The target is the type 1 fimbrial protein from Pseudomonas, a building block of the hair-like fibres that bacteria use to attach to surfaces. The binder is a small protein of three helices, and the first two helices and the loop after them face the target. The structures are computer models, and whether an edit strengthens or weakens binding is likewise a computed prediction that no measurement has confirmed.

The site poses a mixed chemical problem. Its loops carry the acidic residues D144 and D145, and a nearby strand adds D90. Greasy or flat surfaces lie among them, at I139, P142, L143 and L147, and R127 brings a positive charge. A binder must answer charge in some places and cover oily surface in others, often within a few residues. Each mutant below changes the working design, meaning the best one so far.

Target sequence: MKKTLLAIAFGLASSTAFADTGTITFAGSIKPGGTCPIDLVIPGTGTSIPRLEMGSLRAEDFPATGSKSKLVRFALKVTPGAGCVVGTQDGYVTYKPVYDTAGTKLYGLDRIDPDAAKGIALAILDRAQNYVEPNKESIAYPLDDTLPSEMDFFAHYESTANTVEPGHANVLVEYTFALK

Starting binder, the first working design: DEQVEKVYKEIKVIIHKNKGKLTDEEKLDFLYKIGMVYNAKNLDAETKLKILRFYKKELEEVIKSR

Computed backbone of the complex, before any changes:
């Protein structure tokens, strides 16, 4: 019994790194001059979430540069009100990585984390599943004048190297919102 | 294409001016559909115009029925 339990624990410690897990934290900026309330939500439900959970990832899921994880949907919900007059304007979102870009299209992981995965970065896609490039404005999202509107996006990881090293896949992203 | 943008904006104006004649679901559905067409990368301008004009006509018919 004791030897068997120790062997099981020892075998687990020796056979695998923990599965990669990732979260994306969105930090919004509310600037003076007519910014609207924005919430990170689960699409369709409107339920606010403090961060987007990307689930578990495994290095073997990325066998070559450009390998992609499963898409995870999220939305930024715009709520019209006294300080947020939508009218017939569209919403636009710009995402800024807190750490680094990875190439022209991807958002770098938290590089302060000594246990960060390597050879992987985040992609954000618009509702048409095109890349939303770091520091560039999204496509137009038509909004309702009075109802809360969801600007839906997708996120997934992409490998940037032929071999991905397991670890934490956390990303910190700032966003800005514009009505035009 | 200027024509595509013009029709897209016209539909938004129609929705805005007629919000009392549309349900919440109808407004959001039309906004979503026109946004998908307007931003599609796999459609040329002629095809976008045909689809947007079809949505404009559907919207006008819904409004007229109220």
């Amino acid at each position: 019994m004791k030897k068997t339990l120790l062997a099981i624990a020892f075998g687990l410690a020796s056979s695998t790194a923990f599965a990669d897990t990732g979260t994306i934290t969105f930090a919004g900026s509310i600037k003076p001059g007519g910014t609207c309330p924005i919430d990170l939500v689960i699409p369709g439900t409107g339920t606010s979430i403090p961060r987007l959970e990307m689930g578990s990832l495994r290095a073997e899921d990325f066998p070559a540069t450009g390998s992609k994880s499963k898409l995870v949907r999220f939305a930024l919900k715009v709520t019209p009100g006294a300080g947020c007059v939508v009218g017939t304007q569209d919403g636009y979102v710009t995402y800024k990585p807190v750490y680094d870009t990875a190439g022209t299209k991807l958002y770098g992981l938290d590089r302060i984390d000594p246990d960060a995965a390597k050879g992987i970065a985040l992609a954000i896609l618009d509702r048409a599943q095109n890349y939303v490039e770091p520091n560039k404005e999204s496509i137009a999202y038509p909004l309702d004048d009075t109802l809360p509107s969801e600007m839906d996006f997708f996120a997934h990881y992409e490998s940037t190297a032929n071999t991905v090293e397991p670890g934490h896949a956390n990303v910190l992203v700032e966003y800005t919102f514009a009505l035009k | 294409d200027e024509q595509v943008e013009k029709v897209y904006k016209e539909i938004k104006v129609i929705i805005h001016k007629n919000k009392g004649k549309l349900t919440d679901e109808e407004k959001l559905d039309f906004l979503y559909k026109i946004g998908m067409v307007y931003n599609a990368k796999n459609l040329d301008a002629e095809t976008k115009l045909k689809i947007l004009r079809f949505y404009k006509k559907e919207l006008e018919e819904v409004i007229k029925s109220r």

### Mutant 1: K27→N, L28→V, K41→E

Problem: K27→N and L28→V sit on helix 2, and K41→E sits in the loop after it. What is the binding outcome of making all three edits?

Solution: A reduction, and a large one, is predicted. In the working design, K27 forms a salt bridge with the target's D144, L28 rests against L147, and K41 lies on N130. The mutant's own pose is too uncertain to read. Asparagine carries no charge to answer D144, which may be part of the loss, but the three edits cannot be separated. The working design stays as it was.

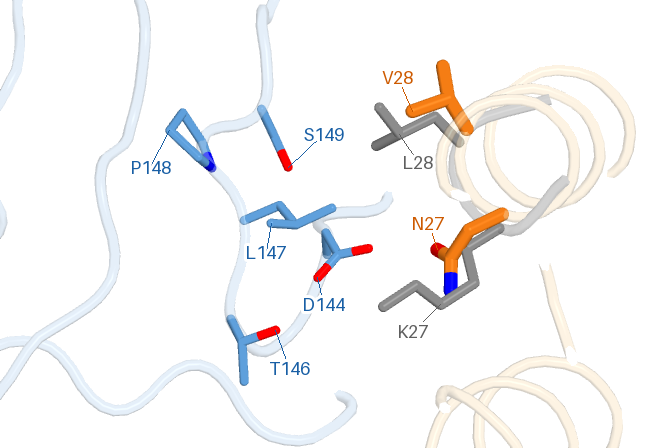
K27→N and L28→V near the target's D144, T146, L147, P148 and S149, with the old side chains in gray, the new ones in orange and the target's residues in blue. In every panel, a dashed line is a polar contact in that particular model; the text counts only contacts that most of the models share.

### Mutant 2: Y8→R, L28→Y, L31→F

Problem: Y8→R is on helix 1, while L28→Y and L31→F are on helix 2. Would this set help or hurt the interaction with the target?

Solution: Hurt, and badly, according to the prediction. Y8 normally hydrogen-bonds to the target's D90 and lies against it. L28 covers L147, and L31 sits against P142 and D144. No trustworthy pose shows what replaces these contacts. Both leucines give way to bulkier aromatic rings, which may not fit the same space, though the arginine could be just as much to blame. The set is dropped.

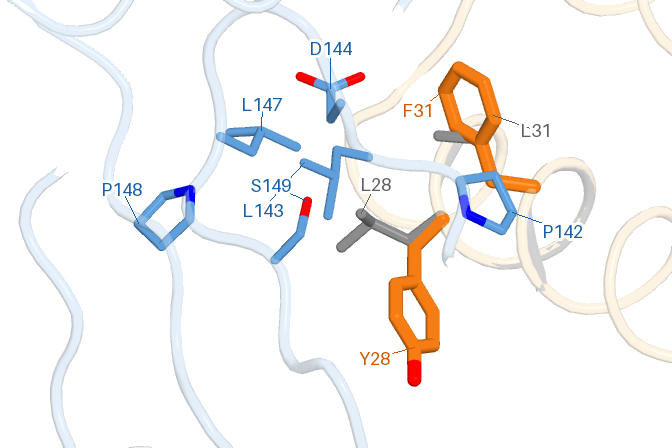
L28→Y and L31→F, laid onto the earlier design's pose, near the target's P142, L143, D144, L147, P148 and S149.

### Mutant 3: G35→F

Problem: G35 lies on helix 2, and here it is the only residue changed. Would one anticipate the G35→F variant to bind the target less well than the working design?

Solution: Yes, the predicted binding is much weaker. Glycine has no side chain and only grazes the target's P142. The mutant's pose is not reliable, so any new contacts are unknown, but with a single edit the predicted loss belongs to position 35. Phenylalanine is far larger than glycine and probably crowds a close approach. Glycine stays.

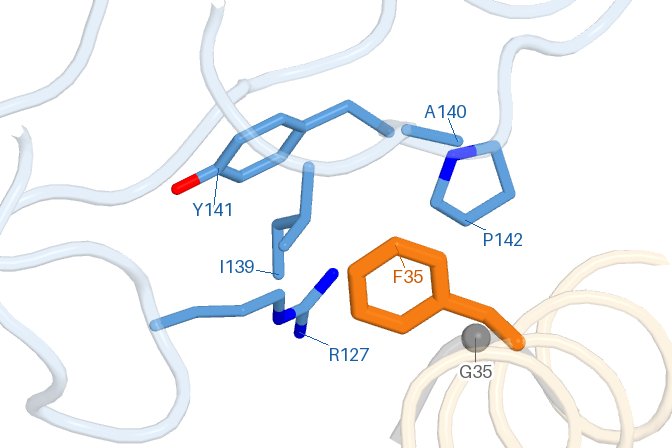
G35→F near the target's R127, I139, A140, Y141 and P142.

### Mutant 4: H16→N, M36→L, K41→P

Problem: These edits fall on helix 1, helix 2 and the loop after it, in that order. For a report that needs a short answer: what is the expected effect of H16→N, M36→L and K41→P on binding?

Solution: Expected to diminish binding, by a clear margin. In the working design, H16 nestles against the target's G87, T88 and D145, M36 covers R127 and A128, and K41 lies on N130. The mutant's contacts cannot be read with confidence. Asparagine is smaller than histidine and may cover less of the surface, but the blame is shared among three edits. None is kept.

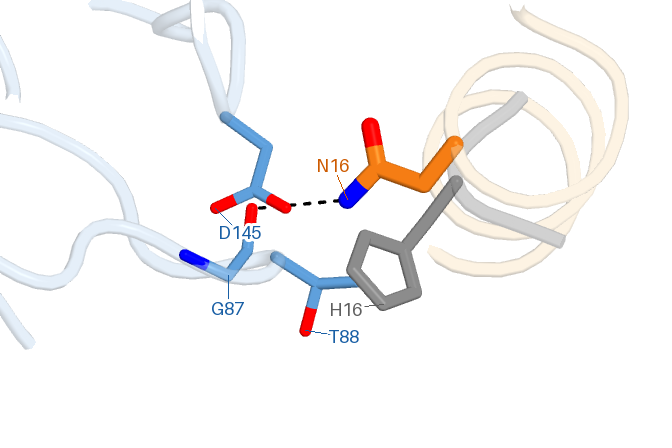
H16→N near the target's G87, T88 and D145.

### Mutant 5: V7→L, L28→E, Y32→K

Problem: V7→L is on helix 1, and L28→E and Y32→K are on helix 2. True or false: compared with the working design, these edits change binding to the target very little.

Solution: False; binding is predicted to deteriorate strongly. V7 has no steady contact with the target, whereas L28 covers L147 and Y32 lies against R127. The new arrangement is too uncertain to describe. Lysine at 32 would put a positive charge near the target's own positive R127, a likely source of repulsion, though its share of the loss is unknown. The working design is unchanged.

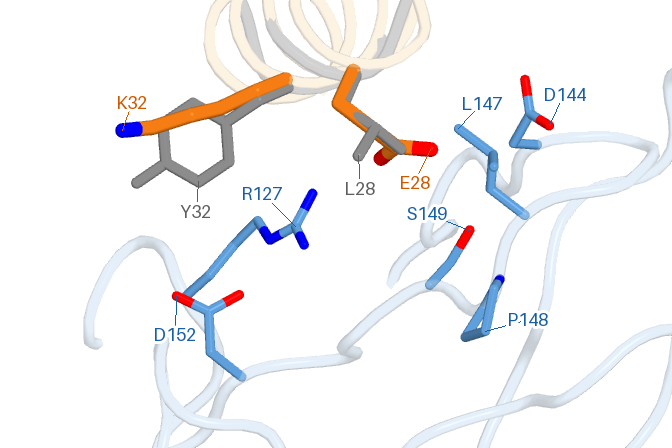
L28→E and Y32→K, laid onto the earlier design's pose, near the target's R127, D144, L147, P148, S149 and D152.

### Mutant 6: L28→Q, M36→S, K41→S

Problem: Two helix 2 residues and one loop residue change here. Is the combination of L28→Q, M36→S and K41→S likely to be harmful to binding?

Solution: Yes, likely harmful, with a large predicted loss. L28 sits on the target's L147, M36 on R127 and A128, and K41 on N130. Again there is no dependable view of the mutant's contacts. Glutamine and serine are polar, so they are probably poor stand-ins for the greasy leucine and methionine. The edits are not carried forward.

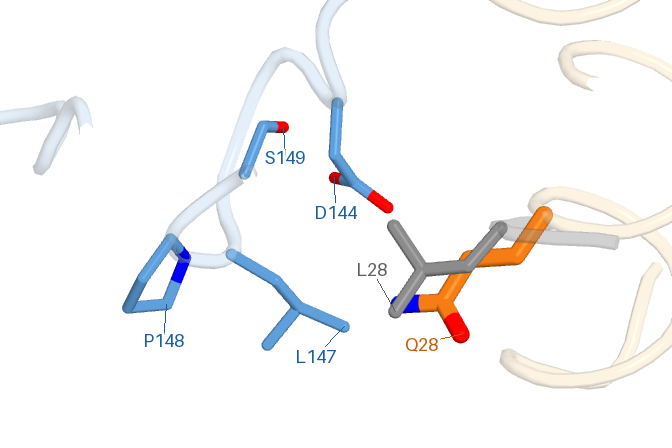
L28→Q near the target's D144, L147, P148 and S149.

### Mutant 7: F54→K

Problem: F54 sits on helix 3, away from the modelled interface. What is the binding outcome of F54→K?

Solution: An improvement, and a large one, is predicted. Neither the phenylalanine nor the lysine makes steady contact with the target, so the contacts do not explain the gain. F54→K is kept, and the mutant becomes the working design.

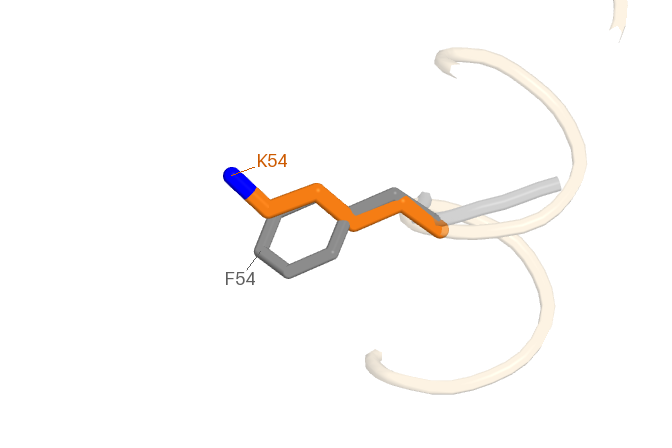
F54→K on helix 3, with no target residue close enough to be drawn.

### Mutant 8: I34→M

Problem: I34 is on helix 2. Would I34→M help or hurt the interaction with the target?

Solution: Hurt, by a clear margin in the prediction. Neither isoleucine nor methionine touches the target steadily here. Elsewhere, K12 even gains packing against the target's D90. The contacts therefore leave the loss unexplained, and isoleucine stays.

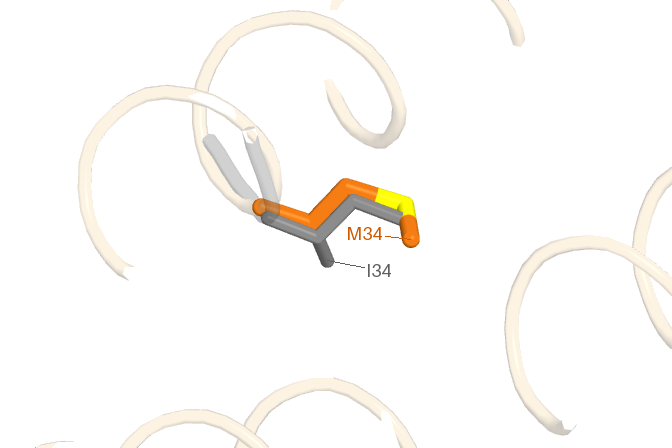
I34→M on helix 2, with no target residue close enough to be drawn.

### Mutant 9: Y8→W, K27→F, Y38→K

Problem: Y8→W is on helix 1, and K27→F and Y38→K are on helix 2. Would one anticipate this variant to bind the target less well than the working design?

Solution: Yes, binding is predicted to be much weaker. Y8 hydrogen-bonds to the target's D90, and K27 now lies along L147 as well as forming its salt bridge with D144. Y38 merely brushes A140. The mutant's pose is unclear. Phenylalanine at 27 is uncharged and cannot replace the salt bridge, a plausible but unproven part of the loss. All three edits are discarded.

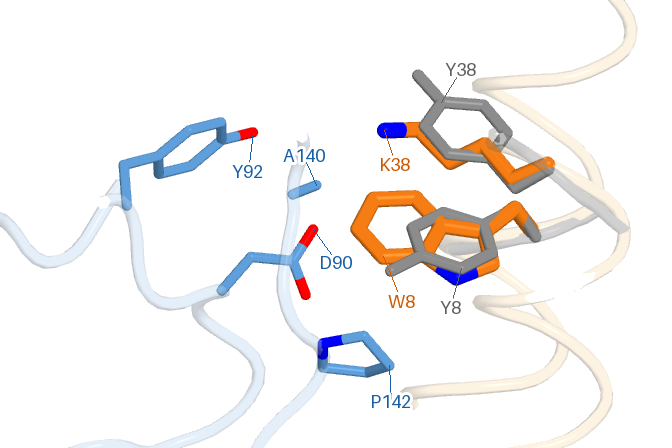
Y8→W and Y38→K, laid onto the earlier design's pose, near the target's D90, Y92, A140 and P142.

### Mutant 10: K27→R, G35→S, N42→G

Problem: Two edits are on helix 2, and N42→G is in the loop after it. In short, what is the expected effect of K27→R, G35→S and N42→G on binding?

Solution: Expected to enhance binding, by a clear margin. R27 keeps the salt bridge with the target's D144 and the contact with L147, and adds a hydrogen bond to T146. S35 hydrogen-bonds to R127 and lies against R127 and P142, where glycine made only slight contact. Position 42 touches nothing before or after. Y8 also reaches P142, H16 gains contact with G87, and L31 with L143. The new polar contacts probably contribute, but the credit is shared. All three edits join the working design.

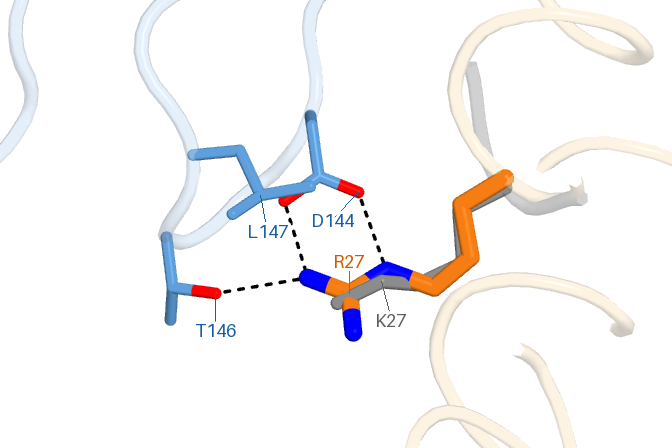
K27→R near the target's D144, T146 and L147.

### Mutant 11: Y8→F, D24→V, N39→K

Problem: Y8→F is on helix 1, and D24→V and N39→K are near opposite ends of helix 2. True or false: compared with the working design, these edits change binding to the target very little.

Solution: False; binding is predicted to deteriorate strongly. Y8 hydrogen-bonds to the target's D90 and also touches P142. D24 lies against L147, while N39 covers I139 and hydrogen-bonds to the backbone of A140. What the mutant does instead cannot be read. Phenylalanine lacks tyrosine's hydroxyl, so the bond to D90 is probably lost, but the other edits may matter as much. The working design stands.

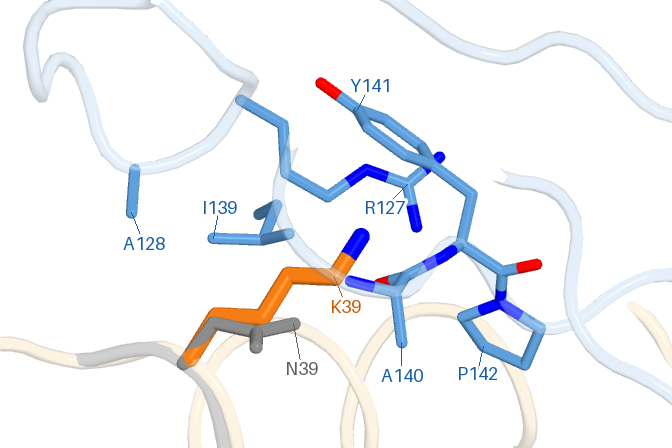
N39→K, laid onto the earlier design's pose, near the target's R127, A128, I139, A140, Y141 and P142.

### Mutant 12: E25→K, L43→K, I51→E

Problem: These edits are spread over helix 2, the following loop and helix 3. Is the combination of E25→K, L43→K and I51→E likely to be harmful to binding?

Solution: No, likely beneficial, with a clear predicted gain. None of the three positions steadily touches the target, before or after, so the contacts give no reason for it. Nor can the gain be assigned to any one edit. All three are carried forward in the working design.

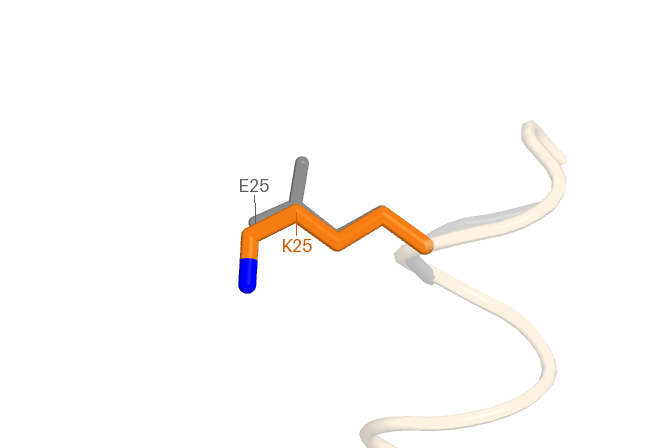
E25→K on helix 2, with no target residue close enough to be drawn.

### Mutant 13: Y8→L, I15→M, D24→E

Problem: Y8→L and I15→M are on helix 1, and D24→E is on helix 2. What is the binding outcome of this set?

Solution: A large reduction is predicted. This time the pose can be read. L8 loses every steady contact Y8 had with the target's D90 and P142. M15 has none either, though I15 only skimmed D144. E24 still lies against L147, and H16 gains a hydrogen bond to D145. Leucine cannot hydrogen-bond through its side chain, which probably contributes to the loss. The set is rejected.

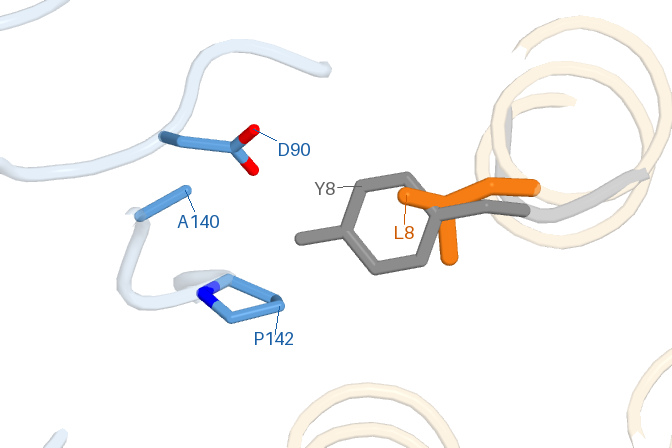
Y8→L near the target's D90, A140 and P142.

### Mutant 14: S35→A

Problem: This edit returns to position 35 on helix 2, now a serine. Would S35→A help or hurt the interaction with the target?

Solution: Hurt, and strongly, by prediction. A35 still lies against the target's P142 but loses both the hydrogen bond to R127 and the packing there. Contacts farther away also go: Y8 with P142, R27's hydrogen bond to T146, and L31 with L143. Alanine has no hydroxyl, which likely explains the lost bond to R127. As the only edit, it shows serine favored over alanine here, and serine stays.

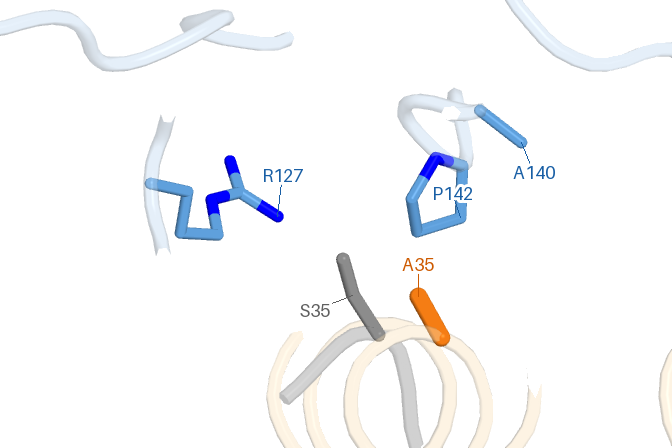
S35→A near the target's R127, A140 and P142.

### Mutant 15: R27→S

Problem: R27 on helix 2 is changed alone. Would one anticipate the R27→S variant to bind the target less well than the working design?

Solution: Yes, binding is predicted to be weaker, by a clear margin. R27 has a salt bridge with the target's D144, a hydrogen bond to T146 and contact with L147. S27 only skims D144. K19 swings over to pair with D144 and hydrogen-bond to T146, but gives up its salt bridge with D145. Serine is short and uncharged, so one lysine is probably left to cover for two positive side chains. Arginine is retained.

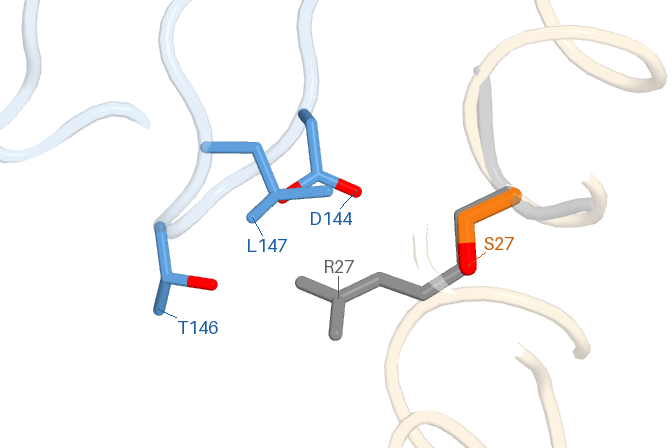
R27→S near the target's D144, T146 and L147.

### Mutant 16: K41→A

Problem: K41 lies in the loop after helix 2, and it too is now tested alone. What, briefly, is the expected effect of K41→A on binding?

Solution: Expected to diminish binding, by a clear margin. K41 rests against the target's N130, and A41 scarcely reaches it. Alanine's short side chain probably covers too little there. Lysine stays.

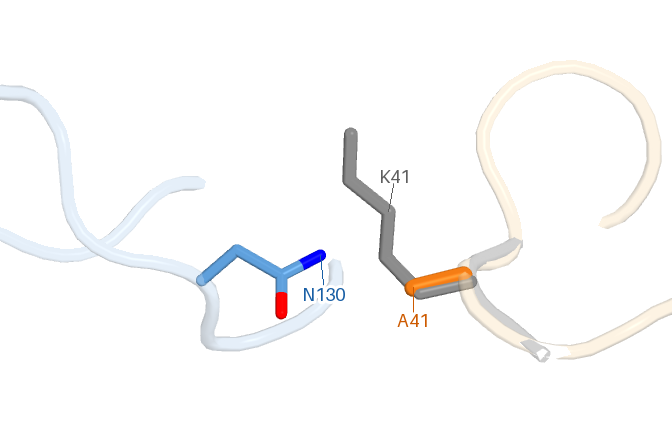
K41→A near the target's N130.

### Mutant 17: Y8→F, R27→K, Y38→K

Problem: Y8→F is on helix 1, and R27→K and Y38→K are on helix 2. True or false: compared with the working design, these edits change binding to the target very little.

Solution: False; binding is predicted to deteriorate clearly. F8 still touches the target's P142 but loses D90. K27 only grazes D144, T146 and L147, and K38 has no steady contact. K41 gains a hydrogen bond to the backbone of Q129, while N39 loses its own to the backbone of A140. The missing hydroxyl at position 8 fits the loss of D90, but the overall drop belongs to the set. No edit is kept.

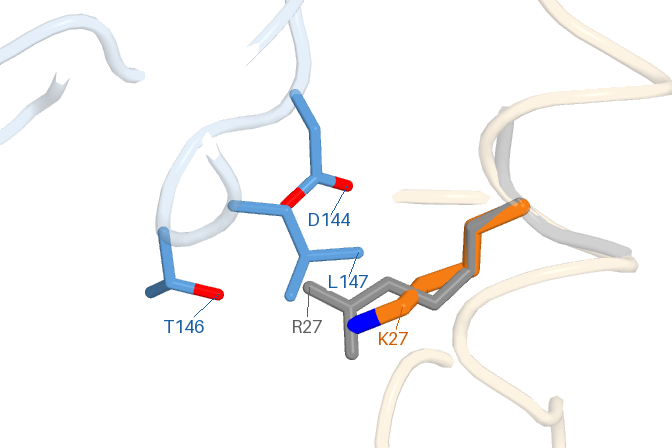
R27→K near the target's D144, T146 and L147.

### The design that comes out best

The best design overall is the working design as it stands after mutant 12. It differs from the start by E25→K, K27→R, G35→S, N42→G, L43→K, I51→E and F54→K, and is predicted to bind far better.

Final binder: DEQVEKVYKEIKVIIHKNKGKLTDKERLDFLYKISMVYNAKGKDAETKLKELRKYKKELEEVIKSR

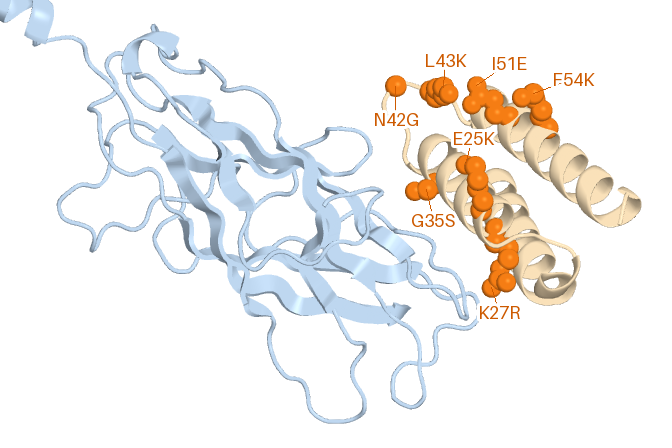
The whole final complex, with the target in pale blue, the binder in pale orange and the side chains that differ from the start as orange spheres.

### What this target wants from a binder

The predictions favor positive side chains facing the acidic residues. Arginine at 27 answers D144, and serine there, tested on its own, is predicted to do worse. Lysine at 27 also pairs with D144 in the earlier designs, and its later return is predicted to cost binding only in company with other edits. K12 and K19 pair with D90 and D145 but are never edited, so their value is inferred from contacts alone.

Position 8 appears to want tyrosine, which both bonds to D90 and touches P142. Every replacement tried there is predicted to do worse, though always in company. Position 35 needs something small and polar: serine reaches R127, alanine does not, and phenylalanine in place of the original glycine is strongly disfavored. At 41, lysine's length seems useful beside N130.

Leucines at 28 and 31 cover L147 and the P142 to D144 stretch. Polar, charged, smaller or bulkier substitutes at 28, and a bulkier one at 31, appear only in losing sets, so caution is wiser than certainty. The same holds for changes at H16, Y32, M36 and N39.

The things to avoid, as far as the predictions go, are bulk at 35, loss of positive charge at 27 and a short side chain at 41. Finally, some of the predicted gains come from positions that never touch the target, above all 54. Residues away from the interface deserve testing too, even when contacts cannot say why they matter.